Scientist: A loop proline on Caenorhabditis elegans profilin-1 lies where all three CDRs of our starting nanobody meet the target.

The target is: MSGWNAYIDTMTAAAPSIKRCAIVGAADGSVWARTEADNVFKASEEELKTFVALFNDVTQVPAKGADIEGVHYVVPRTEESLIFGKKENTGFFAVKTKSAVLIAVYEGPNEVAAQVRKAVESMQTYLNNAGY

The starting nanobody is: EVQLVESGGGLVQAGGSLRLFCAASGFTFSDYSMAWLRQAPGKRREWVALISFGGDADYADSVKDRFTISRDNAKNTVSLQMNSLKPEDTAIYFCAAFDSFQSDDTWDHDHWGQGTQVTVSS

Predicted structure:
């Protein structure tokens, strides 16, 4: 898991508005890496298992929204491998690779959201190309 | 062609109420999440309220418990009920649609209306 922490650092460096993020297993939500210390990503195993299962049918997610870290987000948009959630001036982007789900929680206006999306999608492409 | 037309704005005294409407055409309305945003003179456009196509809604802190977003999929409309209005609510209010099939570089500005002016006098 020590190598996975470098991908956390890469995403947070690419989009400074990311406050917390994680890489979790797509099948079971197991944490492969996450932000630690002052910005700990605090989602339970049960919550993450439920969260990654949303990618089994993303078209239904906007109807009920999504919960991460005990916070409910309205999901106004999804794509086959992407879920966008919004709560007031915060939000998240989550993307699925072959084996993992990347989750980034951010704060800020819409222009920082685009930066966050770009950061997680760049990592998604990298991990997919590496077979993950 | 996608069109969003806002209406219902006007001049109202502080403590009063207004109801804004947004008429949508040119897309399958029931597949889209909708939002209201506002822009006061000299200020950045700010998000006000969001409603998913399934009816799940969220609000900016400054309007929570005073404003209610709702949608009528049969009429292709979204509305914003604004109660207990304050002078700081004075702004042009914009309706926006989110397109879940849109490309990634325009996801948060899929379509905008022209806006409707709300002026709250003290």
């Amino acid at each position: 898991m020590s190598g996975w922490n470098a991908y956390i650092d890469t995403m947070t460096a690419a989009a400074p508005s990311i406050k917390r993020c994680a890489i979790v297993g797509a099948a079971d939500g197991s944490v492969w890496a996450r932000t630690e210390a002052d910005n700990v990503f605090k989602a339970s195993e049960e919550e993450l298992k439920t969260f990654v299962a949303l990618f089994n049918d993303v078209t239904q997610v906007p109807a009920k929204g999504a919960d991460i870290e005990g916070v409910h987000y309205v999901v106004p948009r999804t794509e086959e491998s992407l879920i966008f959630g919004k709560k007031e001036n915060t939000g998240f982007f989550a993307v699925k690779t072959k084996s993992a789900v990347l989750i980034a929680v951010y704060e800020g206006p819409n222009e920082v959201a685009a930066q966050v999306r770009k950061a997680v999608e760049s990592m998604q492409t990298y991990l997919n190309n590496a077979g993950y | 062609e996608v069109q969003l037309v806002e209406s219902g704005g006007g001049l109202v005294q502080a403590g009063g109420s207004l109801r804004l409407f947004c008429a949508a055409s040119g897309f399958t309305f029931s597949d889209y999440s909708m939002a209201w945003l506002r822009q006061a003179p000299g200020k950045r456009r700010e998000w006000v309220a969001l409603i998913s196509f399934g009816g799940d809604a969220d609000y900016a802190d400054s309007v929570k418990d005073r404003f209610t977003i709702s949608r009528d999929n049969a009429k292709n409309t979204v509305s914003l009920q604004m109660n207990s209005l304050k002078p700081e609510d004075t702004a042009i209010y914009f309706c926006a649609a989110f397109d879940s099939f849109q490309s990634d570089d325009t996801w948060d500005h899929d379509h905008w209306g022209q806006g409707t002016q709300v002026t709250v006098s003290s």

What surrounds that proline?

Colleague: Counting along each chain, without antibody numbering, it is Pro76. The target also offers Val74, Arg77, a helix carrying Pro62 and Ala63, and a patch around Phe84. All structures and outcomes here are computed rather than measured.

Scientist: Then evaluate G54T, in the binder's CDR2: better, worse or equivalent?

Colleague: A far worse binder, by prediction. Gly54 just grazes the target's Pro62 and Ala63, and threonine leaves no reliable pose. Its branched side chain may crowd that helix.

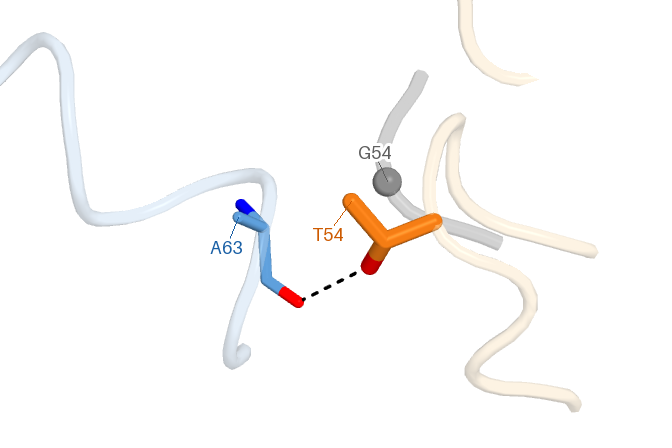
G54T beside target Ala63, with the old side chain gray, the new one orange and the target blue. In every panel, a dashed line is a polar contact in that particular model; only those that persist from model to model count as bonds in the text.

Scientist: True or false: G54A would boost affinity.

Colleague: True, predicted affinity rises slightly. Alanine rests against the target's Pro62 and Ala63, suggesting room for a methyl group. Elsewhere, binder Tyr59 gains a backbone hydrogen bond to target Lys87, while binder Leu50 loses touch with Pro76. This becomes the baseline, the best design so far, on which the next swap is made.

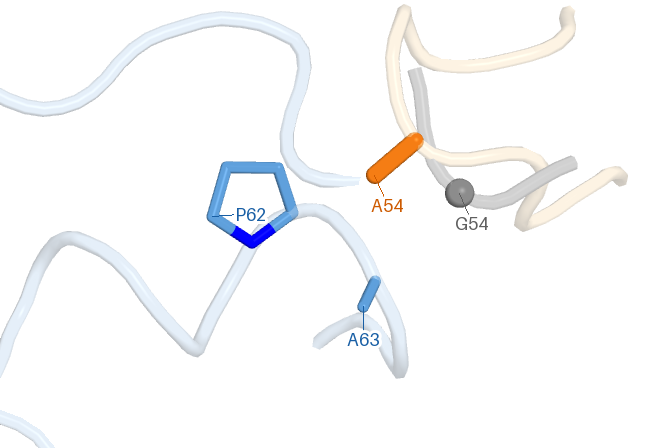
G54A with target Pro62 and Ala63.

Scientist: Is binding lower or higher after T106D, in CDR3?

Colleague: Lower, as modelled. Binder Thr106 has no consistent target contact, and the aspartate variant cannot be placed with confidence, so the contacts don't explain the drop. Threonine stays.

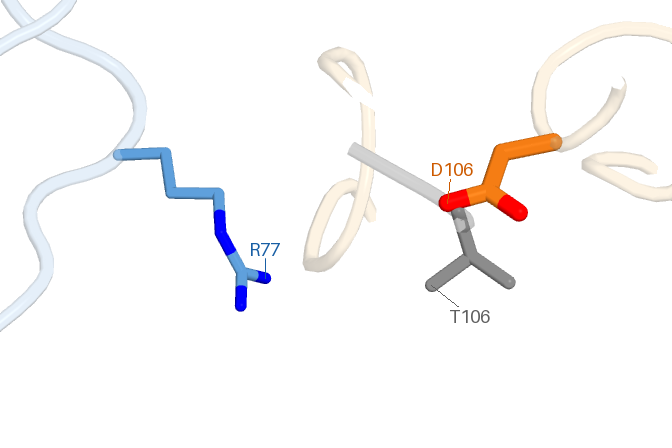
T106D with target Arg77.

Scientist: How does the framework swap L50Q rate: better, worse or equivalent?

Colleague: Worse, in the prediction. Leucine lies against the target's Val74 and Lys86. Glutamine keeps the Val74 contact and hydrogen-bonds to the Lys86 backbone, but the pose shifts. Binder Asp99 gains a salt bridge to target Arg77, while Tyr59 loses its bond to Lys87. A polar amide probably suits this greasy spot less well, and the baseline stands.

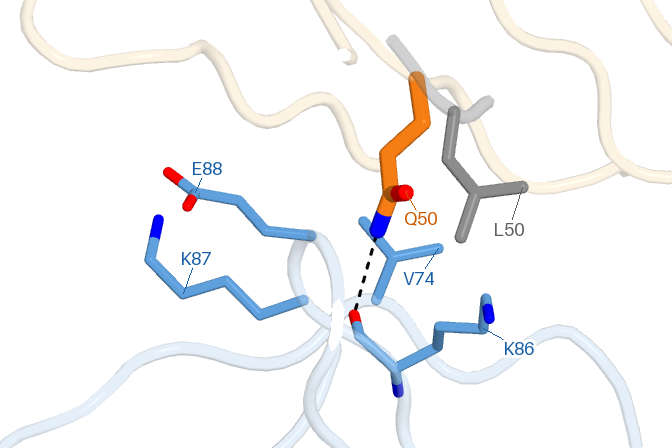
L50Q with target Val74, Lys86, Lys87 and Glu88.

Scientist: True or false: S52L, in CDR2, would raise affinity.

Colleague: False; computed affinity falls sharply. Ser52 hydrogen-bonds to the backbone of target Pro62, whereas leucine yields no dependable pose. Leucine lacks the hydroxyl and is probably too bulky here, so serine stays.

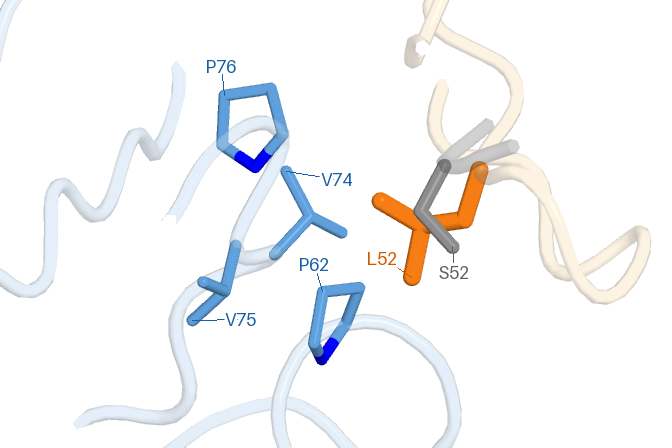
S52L with target Pro62, Val74, Val75 and Pro76.

Scientist: Is binding lower or higher with F98K, in CDR3?

Colleague: Much lower, by prediction. Phe98 only brushes the target's Pro76 and Asn110, yet lysine leaves the pose uncertain. The ring may help shape CDR3, or a positive charge may be unwelcome near target Arg77. Phenylalanine is kept.

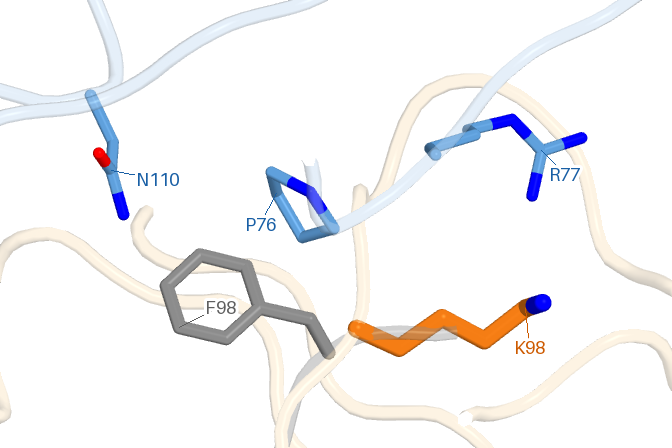
F98K with target Pro76, Arg77 and Asn110.

Scientist: Evaluate L50M against the baseline.

Colleague: A better binder, as modelled. Where leucine contacts the target's Val74 and Lys86, methionine contacts Val74 and Pro76. It is flexible like glutamine but nonpolar like leucine, which may let it fit across both hydrophobic residues. The baseline is now G54A+L50M.

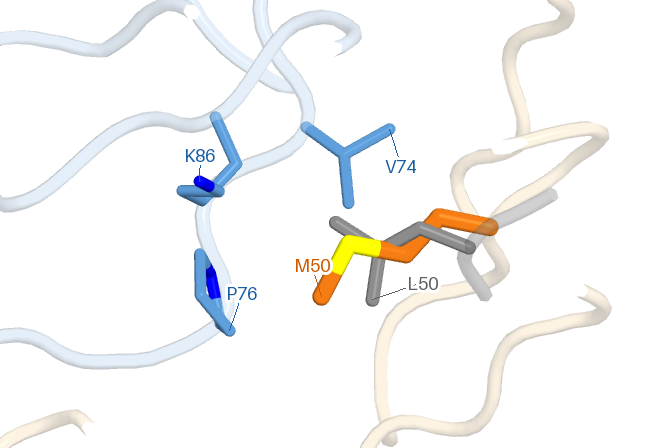
L50M with target Val74, Pro76 and Lys86.

Scientist: True or false: F98R would strengthen binding.

Colleague: False; predicted affinity drops steeply, and the swap is left behind. In this baseline Phe98 merely skims target Asn110, and arginine gives no trustworthy pose. Both positive replacements fare badly, which suggests the position needs an uncharged or aromatic side chain.

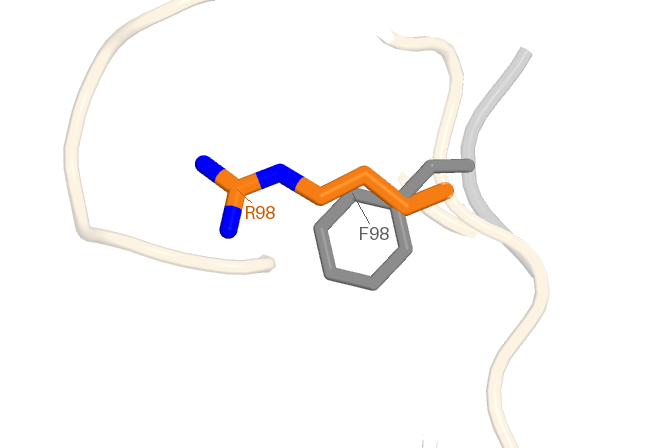
F98R, with the old binder laid onto the new pose and no target residue near enough to draw.

Scientist: Is binding lower or higher after A54T?

Colleague: Far lower, as computed. Alanine sits against the target's Pro62 and Ala63, while threonine again has no convincing placement. The space seems to take a methyl but not a branch, so alanine stays.

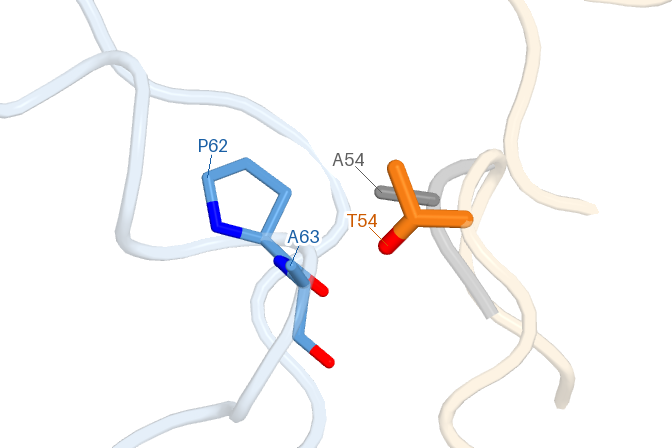
A54T with target Pro62 and Ala63.

Scientist: Evaluate D108Y, in CDR3: better, worse or equivalent?

Colleague: About equivalent, by prediction. Aspartate hardly reaches target Asn110. Tyrosine lies against the target's Phe84, Phe93, Ala113 and Ala114, and hydrogen-bonds to the Ala113 backbone. A ring is a reasonable match for that nonpolar patch, so the contacts leave the lack of gain unexplained. The baseline keeps aspartate.

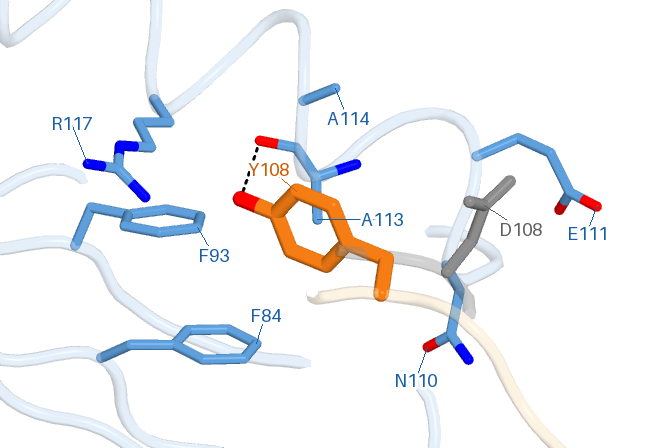
D108Y with target residues including Phe84, Phe93, Asn110, Ala113 and Ala114.

Scientist: True or false: H109Y, next door, would boost affinity.

Colleague: True, modelled affinity goes up greatly. Histidine has no lasting target contact, and tyrosine only grazes target Asn110. However, binder Phe98 now settles against the target's Pro76 and Arg77, and binder Ser52 against Pro62. The benefit may be indirect, through the way CDR3 is held. The baseline becomes G54A+L50M+H109Y.

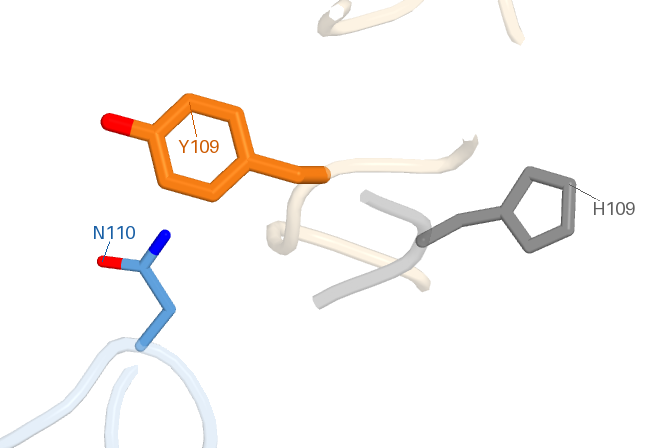
H109Y with target Asn110, the old binder laid onto the new pose.

Scientist: Does D56P, in CDR2, leave binding lower or higher?

Colleague: Far lower, in the prediction. Asp56 hydrogen-bonds to target His72 and leans on target Lys64. Proline meets Pro62 and Ala63 instead, and among other changes binder Asp99 loses its backbone hydrogen bond to target Arg77. Proline cannot replace the bond to His72, and its rigid ring may distort the loop. Aspartate stays.

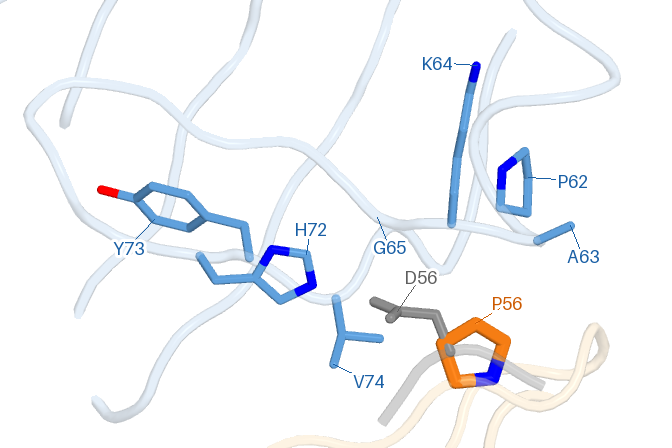
D56P with target residues including Pro62, Ala63, Lys64 and His72.

Scientist: For this step, evaluate Y59E, also in CDR2.

Colleague: Roughly equivalent, as computed. Either residue hydrogen-bonds to target Lys87 through its own backbone, which probably explains the tolerance. The variant also loses the salt bridge between binder Asp105 and target Arg117, with no clear net cost. Tyrosine is retained.

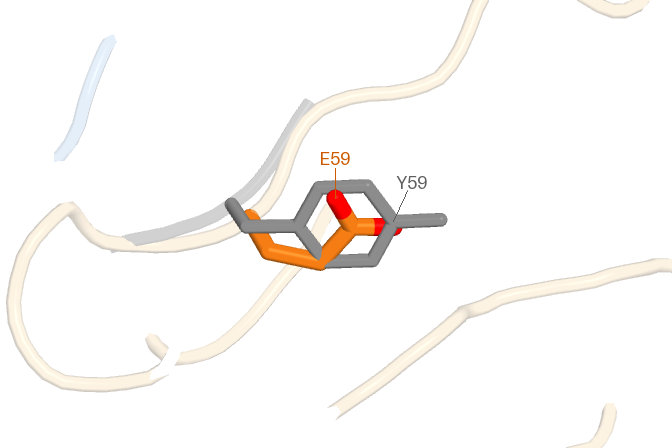
Y59E, with no target residue close enough to show.

Scientist: True or false: Q102W, in CDR3, would increase affinity.

Colleague: False; expected affinity stays about level. Glutamine lightly touches target Arg77, and tryptophan bonds to it through the backbone. Meanwhile binder Thr106 loses its own backbone bond to Arg77, and binder Trp107 leaves the target's Ala113 and Ala114. Gains and losses may cancel, and the baseline holds.

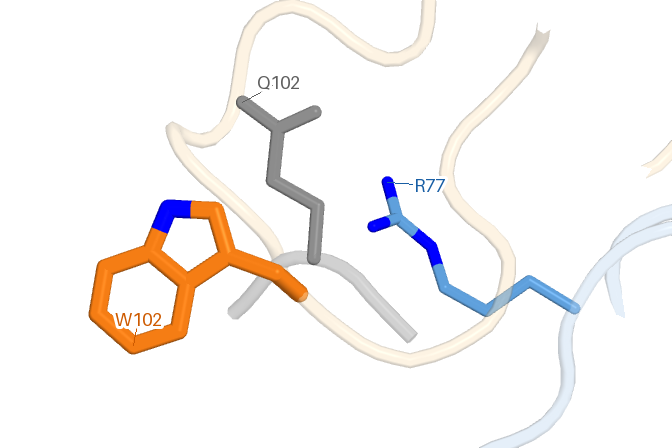
Q102W with target Arg77.

Scientist: Which design ranks highest overall?

Colleague: G54A+L50M+H109Y, predicted to bind far better than the start, with a confidently modelled interface.

Its sequence is: EVQLVESGGGLVQAGGSLRLFCAASGFTFSDYSMAWLRQAPGKRREWVAMISFAGDADYADSVKDRFTISRDNAKNTVSLQMNSLKPEDTAIYFCAAFDSFQSDDTWDYDHWGQGTQVTVSS

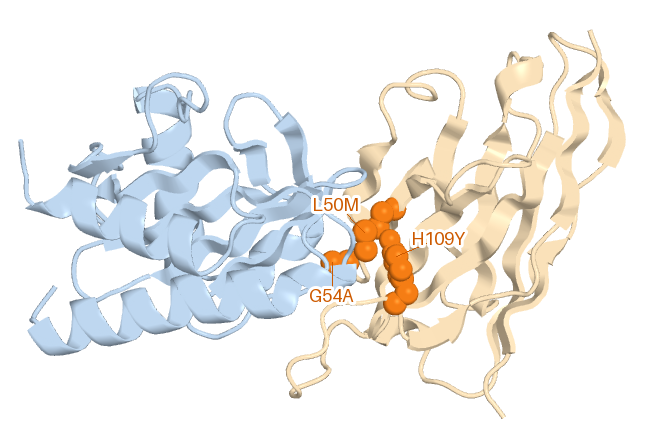
The whole final complex, target pale blue and binder pale orange, with the side chains changed by G54A+L50M+H109Y as orange spheres.

Scientist: So what does this target want from a binder?

Colleague: The predictions favor nonpolar cover for the target's Val74 and Pro76, with methionine the best of those tried at binder position 50. Beside target Pro62 and Ala63 they favor small residues: a hydrogen-bonding serine at 52 and alanine at 54. Binder Asp56 bonds to target His72, and binder Asp58 and Asp61 pair with target Lys87.

In CDR3 they favor aromatic rings, with Phe98 against the target's Pro76 and Arg77, and Tyr109 apparently in support. Binder Trp107 covers the patch around target Phe84, though no swap tests it or those two salt bridges. Adding rings at 102 or 108 brings no predicted gain. The choices to avoid in the binder are glutamine at 50, leucine at 52, threonine at 54, proline at 56, a positive charge at 98 and aspartate at 106.